Interviewer: The target is a DUF86 domain-containing protein from Methanobacterium, with this sequence: MTSNIFLDHILQSIDLIEDYTKDITKEEFLSTGFIHEPVIRRVKIIGESVKNMPCDFKDKYPEIPWETIANVRDVLESGDCDLDVVWETVKDEIPVLKTEILKINEVKITY

The starting nanobody, numbered sequentially along its chain, is: QVQLVESGGGLVQAGGSLRLSCAASGYISSIYLIGWFRQAPGKEREGVAAMKSDNGLELYADSVKGRFTISRDKGKNTVYLQMDSLKPEDTATYYCAAFVKESDGTRYDQWGQGTQVTVSS

Here is the predicted structure of the unmutated complex.
């Protein structure tokens, strides 16, 4: 557990997304609600955590793609859920976010 | 190949419970995901609940989360769906399905015959 609860929520949600999607094909993800519904929920939690994180903390780590992740949540909230966008987020954006967050020294010590 | 046999369907009043069983036999070691789907007349088939074979992770559609529970026996040959707090909207044919990945990377799914669940008001 870090001193930044938003980082803890992000990492917990990433771990769940990885568990939900391990060995799952894109076709299976798109066609099965018991997979994509909990994944969408976790992506939204990640985006909310980023939006609620203090700006001065985010400014210390400009290499972390904060706005990209927050914008995915906004797209998912604003209209019909585009499952292709969710899948791309899981495969392309979430691993980058995880890698960059794990470089934060406090996270490395406690994770 | 994998063979799946469902049982446990029936007629029940709203608020009641049923437990579905899915007995798996044959070459079951290649199953990576096993679970339940349902289809009501005139509607598309939808996934209800599933379990990952390697770690037992339980997956639920939002419409059933908190009311349905998937489980398996310790031998891992039978998967159960405990359905509590049943609603008329849960009326459907319920199918057990196993998703298989063979060592050469071939993927396919195997389905049971289906069992009817009817929930009366």
């Amino acid at each position: 557990m870090t001193s930044n609860i938003f980082l803890d929520h992000i990492l917990q949600s990433i771990d769940l997304i990885e568990d939900y999607t391990k060995d799952i094909t894109k076709e299976e993800f798109l066609s099965t609600g018991f997979i994509h519904e909990p994944v969408i929920r976790r992506v939204k939690i990640i985006g909310e955590s980023v939006k609620n994180m203090p700006c001065d903390f985010k400014d210390k780590y400009p290499e972390i793609p904060w706005e990209t992740i927050a914008n995915v949540r906004d797209v998912l909230e604003s209209g019909d859920c585009d499952l292709d966008v969710v899948w791309e987020t899981v495969k392309d954006e979430i691993p980058v976010l995880k890698t960059e967050i794990l470089k934060i020294n406090e996270v490395k010590i406690t994770y | 190949q994998v063979q799946l046999v469902e049982s446990g369907g029936g007629l029940v009043q709203a608020g009641g419970s049923l437990r579905l069983s899915c007995a798996a036999s044959g070459y079951i070691s290649s199953i990576y995901l096993i679970g339940w789907f349902r289809q009501a007349p005139g509607k598309e088939r939808e996934g209800v609940a599933a379990m990952k074979s390697d770690n037992g992770l339980e997956l639920y559609a939002d419409s059933v989360k908190g009311r349905f529970t998937i489980s398996r026996d310790k031998g891992k040959n039978t998967v159960y769906l405990q359905m509590d707090s049943l609603k008329p909207e849960d009326t459907a044919t319920y199918y057990c399905a196993a998703f298989v990945k063979e060592s050469d990377g071939t993927r396919y799914d195997q389905w049971g015959q289906g069992t009817q669940v009817t929930v009366s008001s």

Designer: Every structure and binding effect here is computed rather than measured.

Interviewer: What happens when the binder gets phenylalanine in place of Ala50, tyrosine in place of Lys52 and tryptophan in place of Leu59?

Designer: This candidate is predicted to impair binding severely. In the starting design, Ala50 and Leu59 in CDR2 rest against the target's Phe34, while Lys52 hydrogen-bonds to the target's backbone at Asp19 and Lys22. No reliable complex emerges, perhaps because three aromatic rings crowd the site.

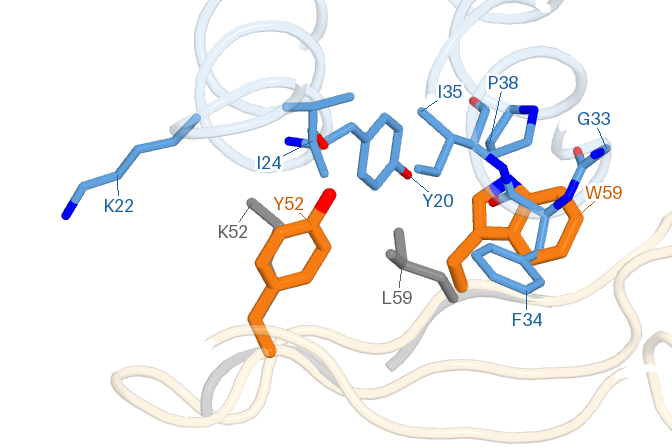
Tyr52 and Trp59 overlaid on the earlier pose near target Tyr20, Lys22 and Phe34, with old side chains gray, new ones orange and target residues blue. Dashes in these pictures mark polar contacts in a single prediction; the discussion ignores those that don't recur across predictions.

Interviewer: How about threonine in place of Ile28, aspartate in place of Glu102 and threonine in place of Arg107?

Designer: They are predicted to diminish binding sharply, leaving the pose uncertain. Of the three original residues, only Arg107 in CDR3 makes steady contact, bonding to the backbone of target Asp23 and lying against Thr25. Threonine probably cannot reach that far.

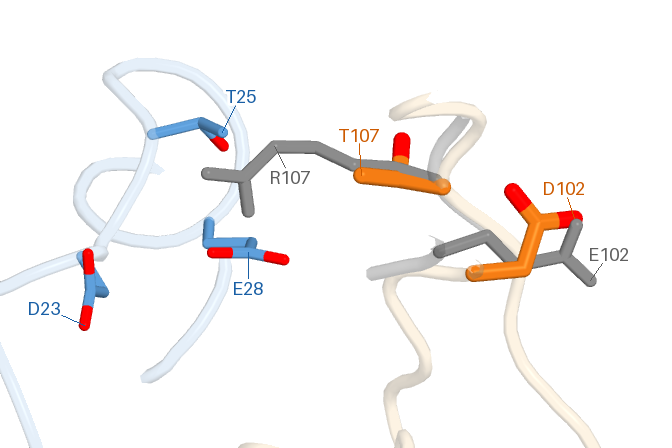
Thr107 and Asp102 overlaid near target Asp23, Thr25 and Glu28.

Interviewer: And threonine in place of Leu57, aspartate in place of Leu59 and asparagine in place of Phe99?

Designer: Together they are predicted to impair binding greatly. Both leucines cover the target's Tyr20, and Leu59 also meets its Phe34. Polar groups, especially charged ones, are costly to bury against rings, which may be why the docking becomes unclear.

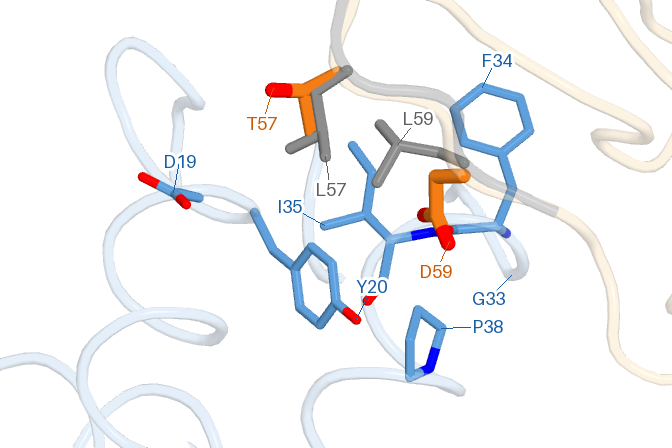
Asp59 and Thr57 overlaid near target Asp19, Tyr20 and Phe34.

Interviewer: Next is phenylalanine in place of Leu33, tyrosine in place of Phe99 and isoleucine in place of Arg107.

Designer: That combination is predicted to diminish binding heavily, with no dependable pose. Leu33 in CDR1 sits against target Phe34, where a ring may be too bulky, and isoleucine cannot supply Arg107's side-chain hydrogen bonding.

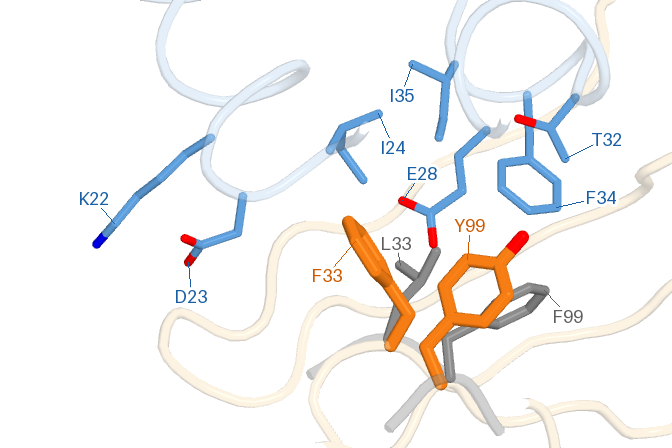
Phe33 and Tyr99 overlaid near target Glu28 and Phe34.

Interviewer: What about arginine in place of Ser30, isoleucine in place of Leu57 and isoleucine in place of Val100?

Designer: This one is predicted to improve binding and becomes the running best. Ile57 lies against the target's Asp19 and Tyr20, as leucine did, while positions 30 and 100 make no lasting contact before or after. These contacts don't explain the gain.

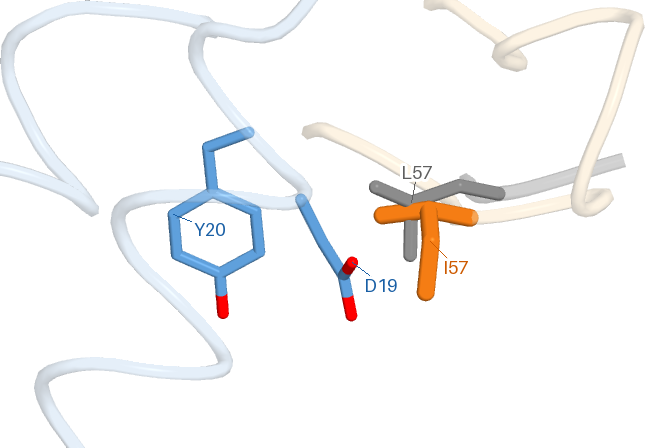
Isoleucine in place of Leu57, beside target Asp19 and Tyr20.

Interviewer: From there, what follows from threonine in place of Ile28, asparagine in place of Lys52 and leucine in place of Ile57?

Designer: The trio is predicted to impair binding badly, and its placement is doubtful. Leucine already fits position 57 in the starting design, so suspicion falls more on Asn52, which may be too short to reach the target's backbone.

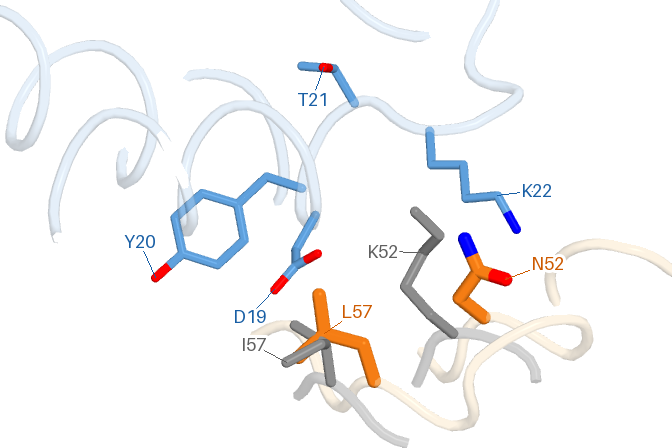
Leu57 and Asn52 beside target Asp19, Tyr20 and Lys22.

Interviewer: And serine in place of Lys52, leucine in place of Asn55 and tyrosine in place of Phe99?

Designer: These too are predicted to diminish binding steeply, without a settled pose. Asn55 only grazes target Asp19, and Phe99 only grazes target Glu28. The likelier cost is lysine's charged tip, which suits backbone carbonyl oxygens.

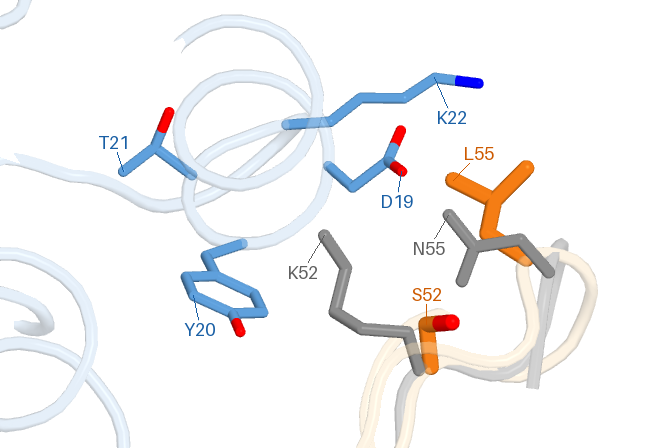
Ser52 and Leu55 overlaid near target Asp19 and Lys22.

Interviewer: Consider proline in place of Lys52, isoleucine in place of Asp54 and methionine in place of Phe99.

Designer: The candidate is predicted to impair binding drastically. Proline donates no hydrogen bonds and could distort CDR2, while isoleucine cannot keep Asp54's salt bridge to target Lys22. No credible complex remains to show which matters.

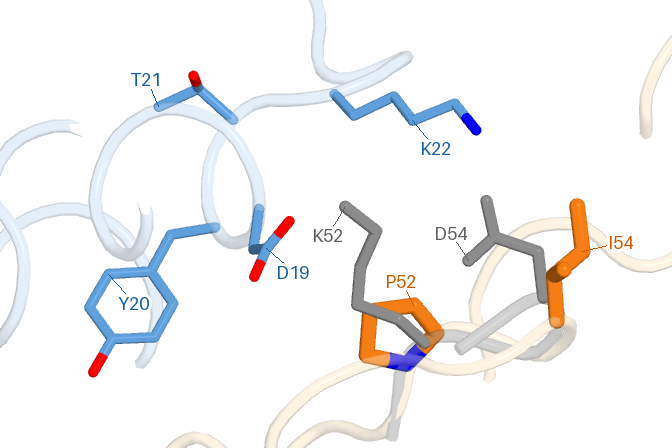
Pro52 and Ile54 overlaid near target Asp19 and Lys22.

Interviewer: What of isoleucine in place of Tyr32, glutamine in place of Leu59 and leucine in place of Phe99?

Designer: They are predicted to diminish binding greatly, with the pose unresolved. Isoleucine cannot reproduce Tyr32's hydrogen bond to target Glu28, and glutamine may be too polar beside the target's Tyr20 and Phe34.

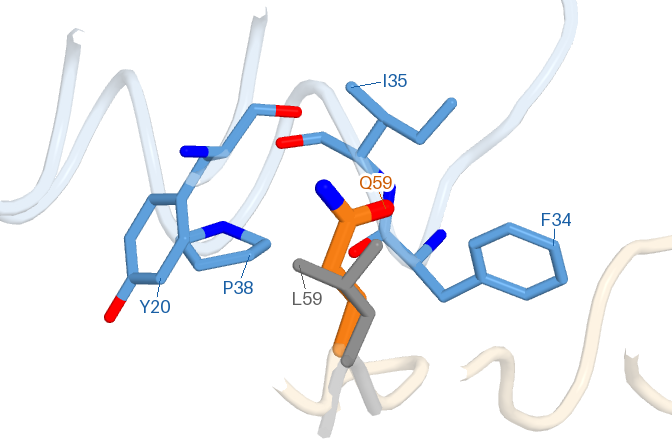
Gln59 overlaid near target Tyr20 and Phe34.

Interviewer: How does methionine in place of Ile34 fare, with tyrosine in place of Lys52 and leucine in place of Ile57?

Designer: The set is predicted to impair binding severely, and again the docking is uncertain. The binder's Ile34 has no steady contact to lose, whereas a rigid, neutral tyrosine probably cannot copy Lys52's backbone bonds.

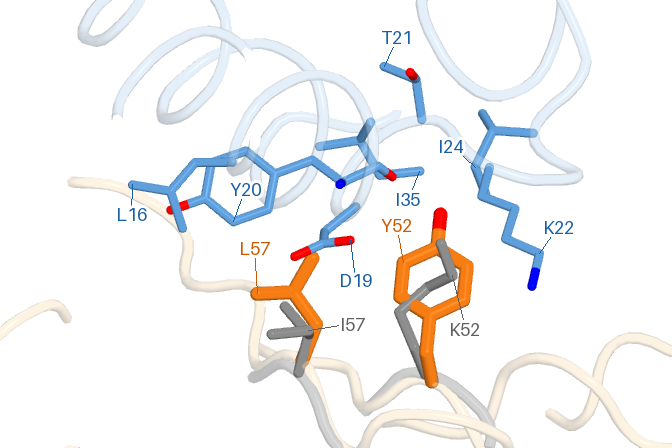
Tyr52 and Leu57 overlaid near target Asp19, Tyr20 and Lys22.

Interviewer: And methionine in place of Ile34, serine in place of Asp54 and isoleucine in place of Asp109?

Designer: This candidate is predicted to boost binding substantially and becomes the running best. None of the new residues touches the target steadily. Asp54's salt bridge to target Lys22 goes, but so does its closeness to the like-charged target Asp23. The binder's Tyr32 and Lys101 also lose their contacts with Asp23.

Meanwhile, Lys52 settles against target Ile24, Phe99 meets target Phe34, and Arg107 gains a salt bridge to target Glu28. Removing two negative charges may suit this acidic patch, though no single substitution can take the credit.

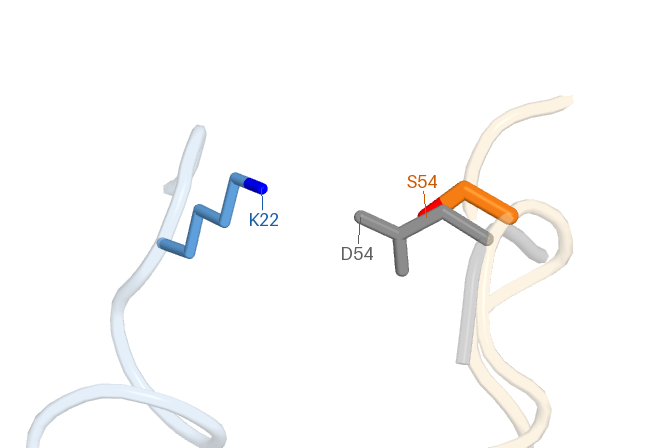
Serine in place of Asp54, near target Lys22.

Interviewer: Building on that, what about arginine in place of Tyr32, leucine in place of Ala50 and asparagine in place of Phe99?

Designer: They are predicted to diminish binding sharply, leaving no trustworthy pose. Arginine could in principle pair with target Glu28, but the rings of Tyr32 and Phe99, both now against that residue, are gone. Leu50 may also crowd target Phe34.

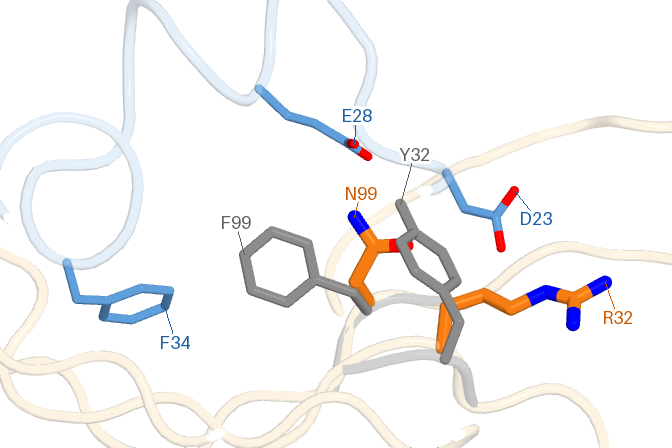
Arg32 and Asn99 overlaid near target Glu28 and Phe34.

Interviewer: Then arginine in place of Lys52, tryptophan in place of Leu59 and histidine in place of Arg107?

Designer: This mix is predicted to impair binding heavily and has no clear placement. Arginine keeps the charge at 52, but its broad tip may not fit where lysine bonds to the target's backbone at Asp19, Tyr20 and Lys22. Tryptophan adds bulk, and the mostly neutral histidine probably loses the bridge to target Glu28.

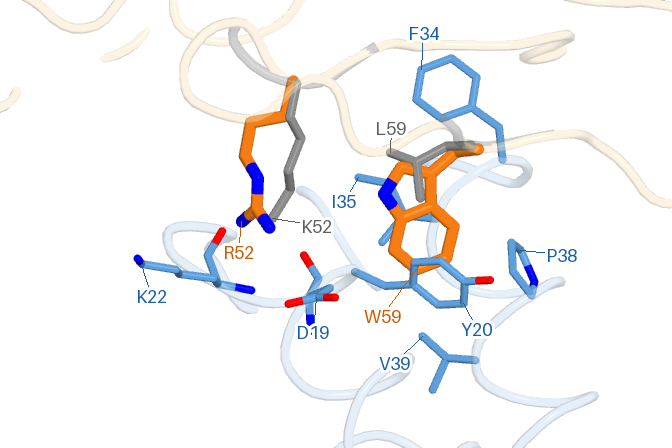
Arg52 and Trp59 overlaid near target Asp19, Tyr20 and Phe34.

Interviewer: What comes of threonine in place of Ile28, isoleucine in place of Met34 and valine in place of Ile57?

Designer: They are predicted to leave binding about the same, so the running best stays. Val57 keeps the contacts with target Asp19 and Tyr20, though Lys52 loses its bond to that tyrosine's backbone. Binder positions 28 and 34 still make no steady contact, and Met34 looks dispensable to the earlier gain.

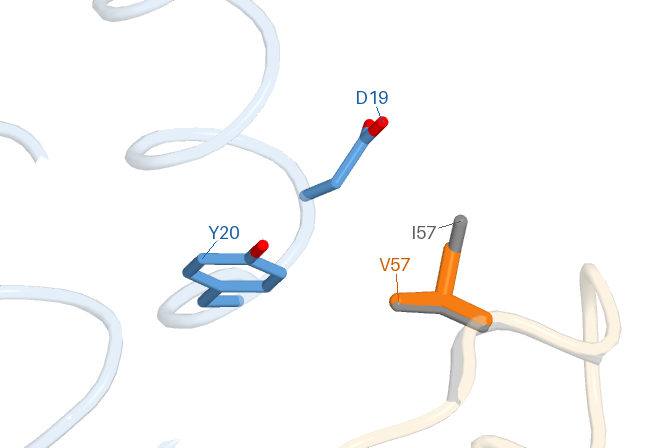
Valine in place of Ile57, beside target Asp19 and Tyr20.

Interviewer: And arginine in place of Tyr32, serine in place of Ile57 and leucine in place of Phe99?

Designer: Those are predicted to diminish binding greatly, with the complex poorly defined. Serine offers little nonpolar surface to target Tyr20, and losing both rings beside target Glu28 may again be costly.

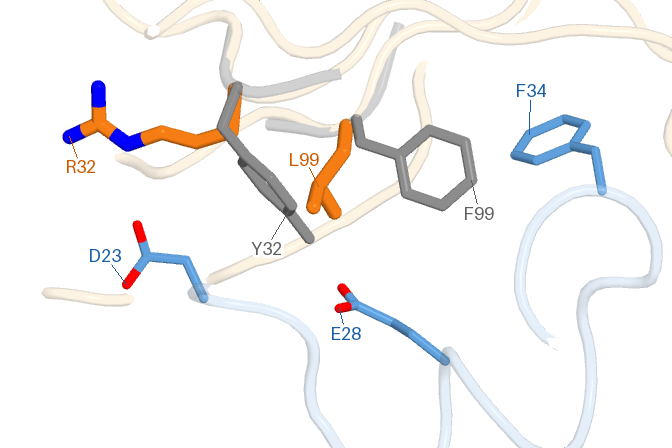
Leu99 and Arg32 overlaid near target Glu28 and Phe34.

Interviewer: How about leucine in place of Glu58, isoleucine in place of Leu59 and lysine in place of Arg107?

Designer: Although two substitutions are conservative, the candidate is predicted to impair binding severely, with no firm pose. Glu58 only brushes target Tyr20. Isoleucine may fit the target's rings differently, and lysine may not span target Asp23 and Glu28 as arginine's forked tip does.

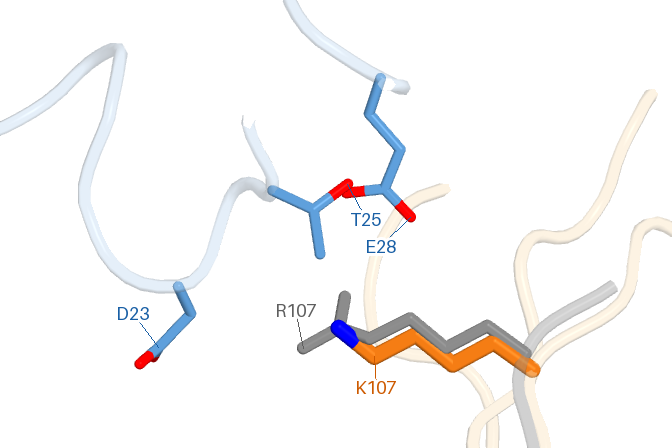
Lys107 overlaid near target Asp23, Thr25 and Glu28.

Interviewer: And isoleucine in place of Leu33, aspartate in place of Glu58 and glycine in place of Arg107?

Designer: These are predicted to diminish binding steeply, and the docking is unreliable. Glycine removes the side chain that engages the target's Asp23, Thr25 and Glu28, while Ile33 may sit less well against target Phe34.

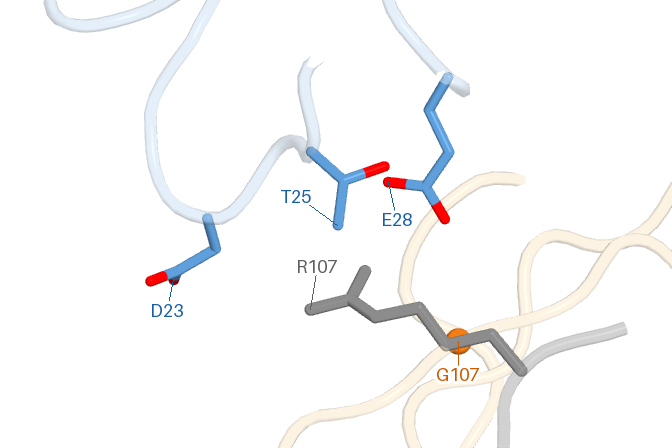
Glycine in place of Arg107, near target Asp23, Thr25 and Glu28.

Interviewer: Which design is best overall?

Designer: The one carrying Arg30, Met34, Ser54, Ile57, Ile100 and Ile109. It is predicted to improve binding greatly over the start, with a well-defined interface. Its sequence is: QVQLVESGGGLVQAGGSLRLSCAASGYISRIYLMGWFRQAPGKEREGVAAMKSSNGIELYADSVKGRFTISRDKGKNTVYLQMDSLKPEDTATYYCAAFIKESDGTRYIQWGQGTQVTVSS

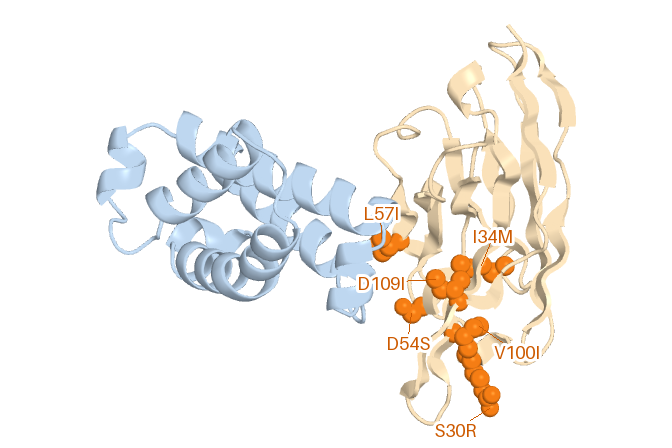
The whole final complex, target pale blue and binder pale orange, with side chains that differ from the start as orange spheres.

Interviewer: So what does this target want from a binder?

Designer: The predictions favor nonpolar cover for the target's Phe34, from the binder's Leu33, Phe37, Ala50, Leu59 and Phe99. The target's Tyr20 takes Leu59 and an aliphatic residue at 57, such as isoleucine or valine.

They also favor Lys52 for the target's backbone at Asp19, Tyr20 and Lys22, Tyr32 for its Glu28, and Arg107 for both Glu28 and the Asp23 backbone. The framework's Asp62 pairs with target Arg41 throughout no tested substitution, so its importance is unknown, while the salt bridge from Asp54 appears expendable.

Avoid extra bulk or polar groups against the target's rings, and avoid replacing Lys52 or Arg107, even with another positive residue. Since substitutions always come in groups, these single-position preferences remain inferences.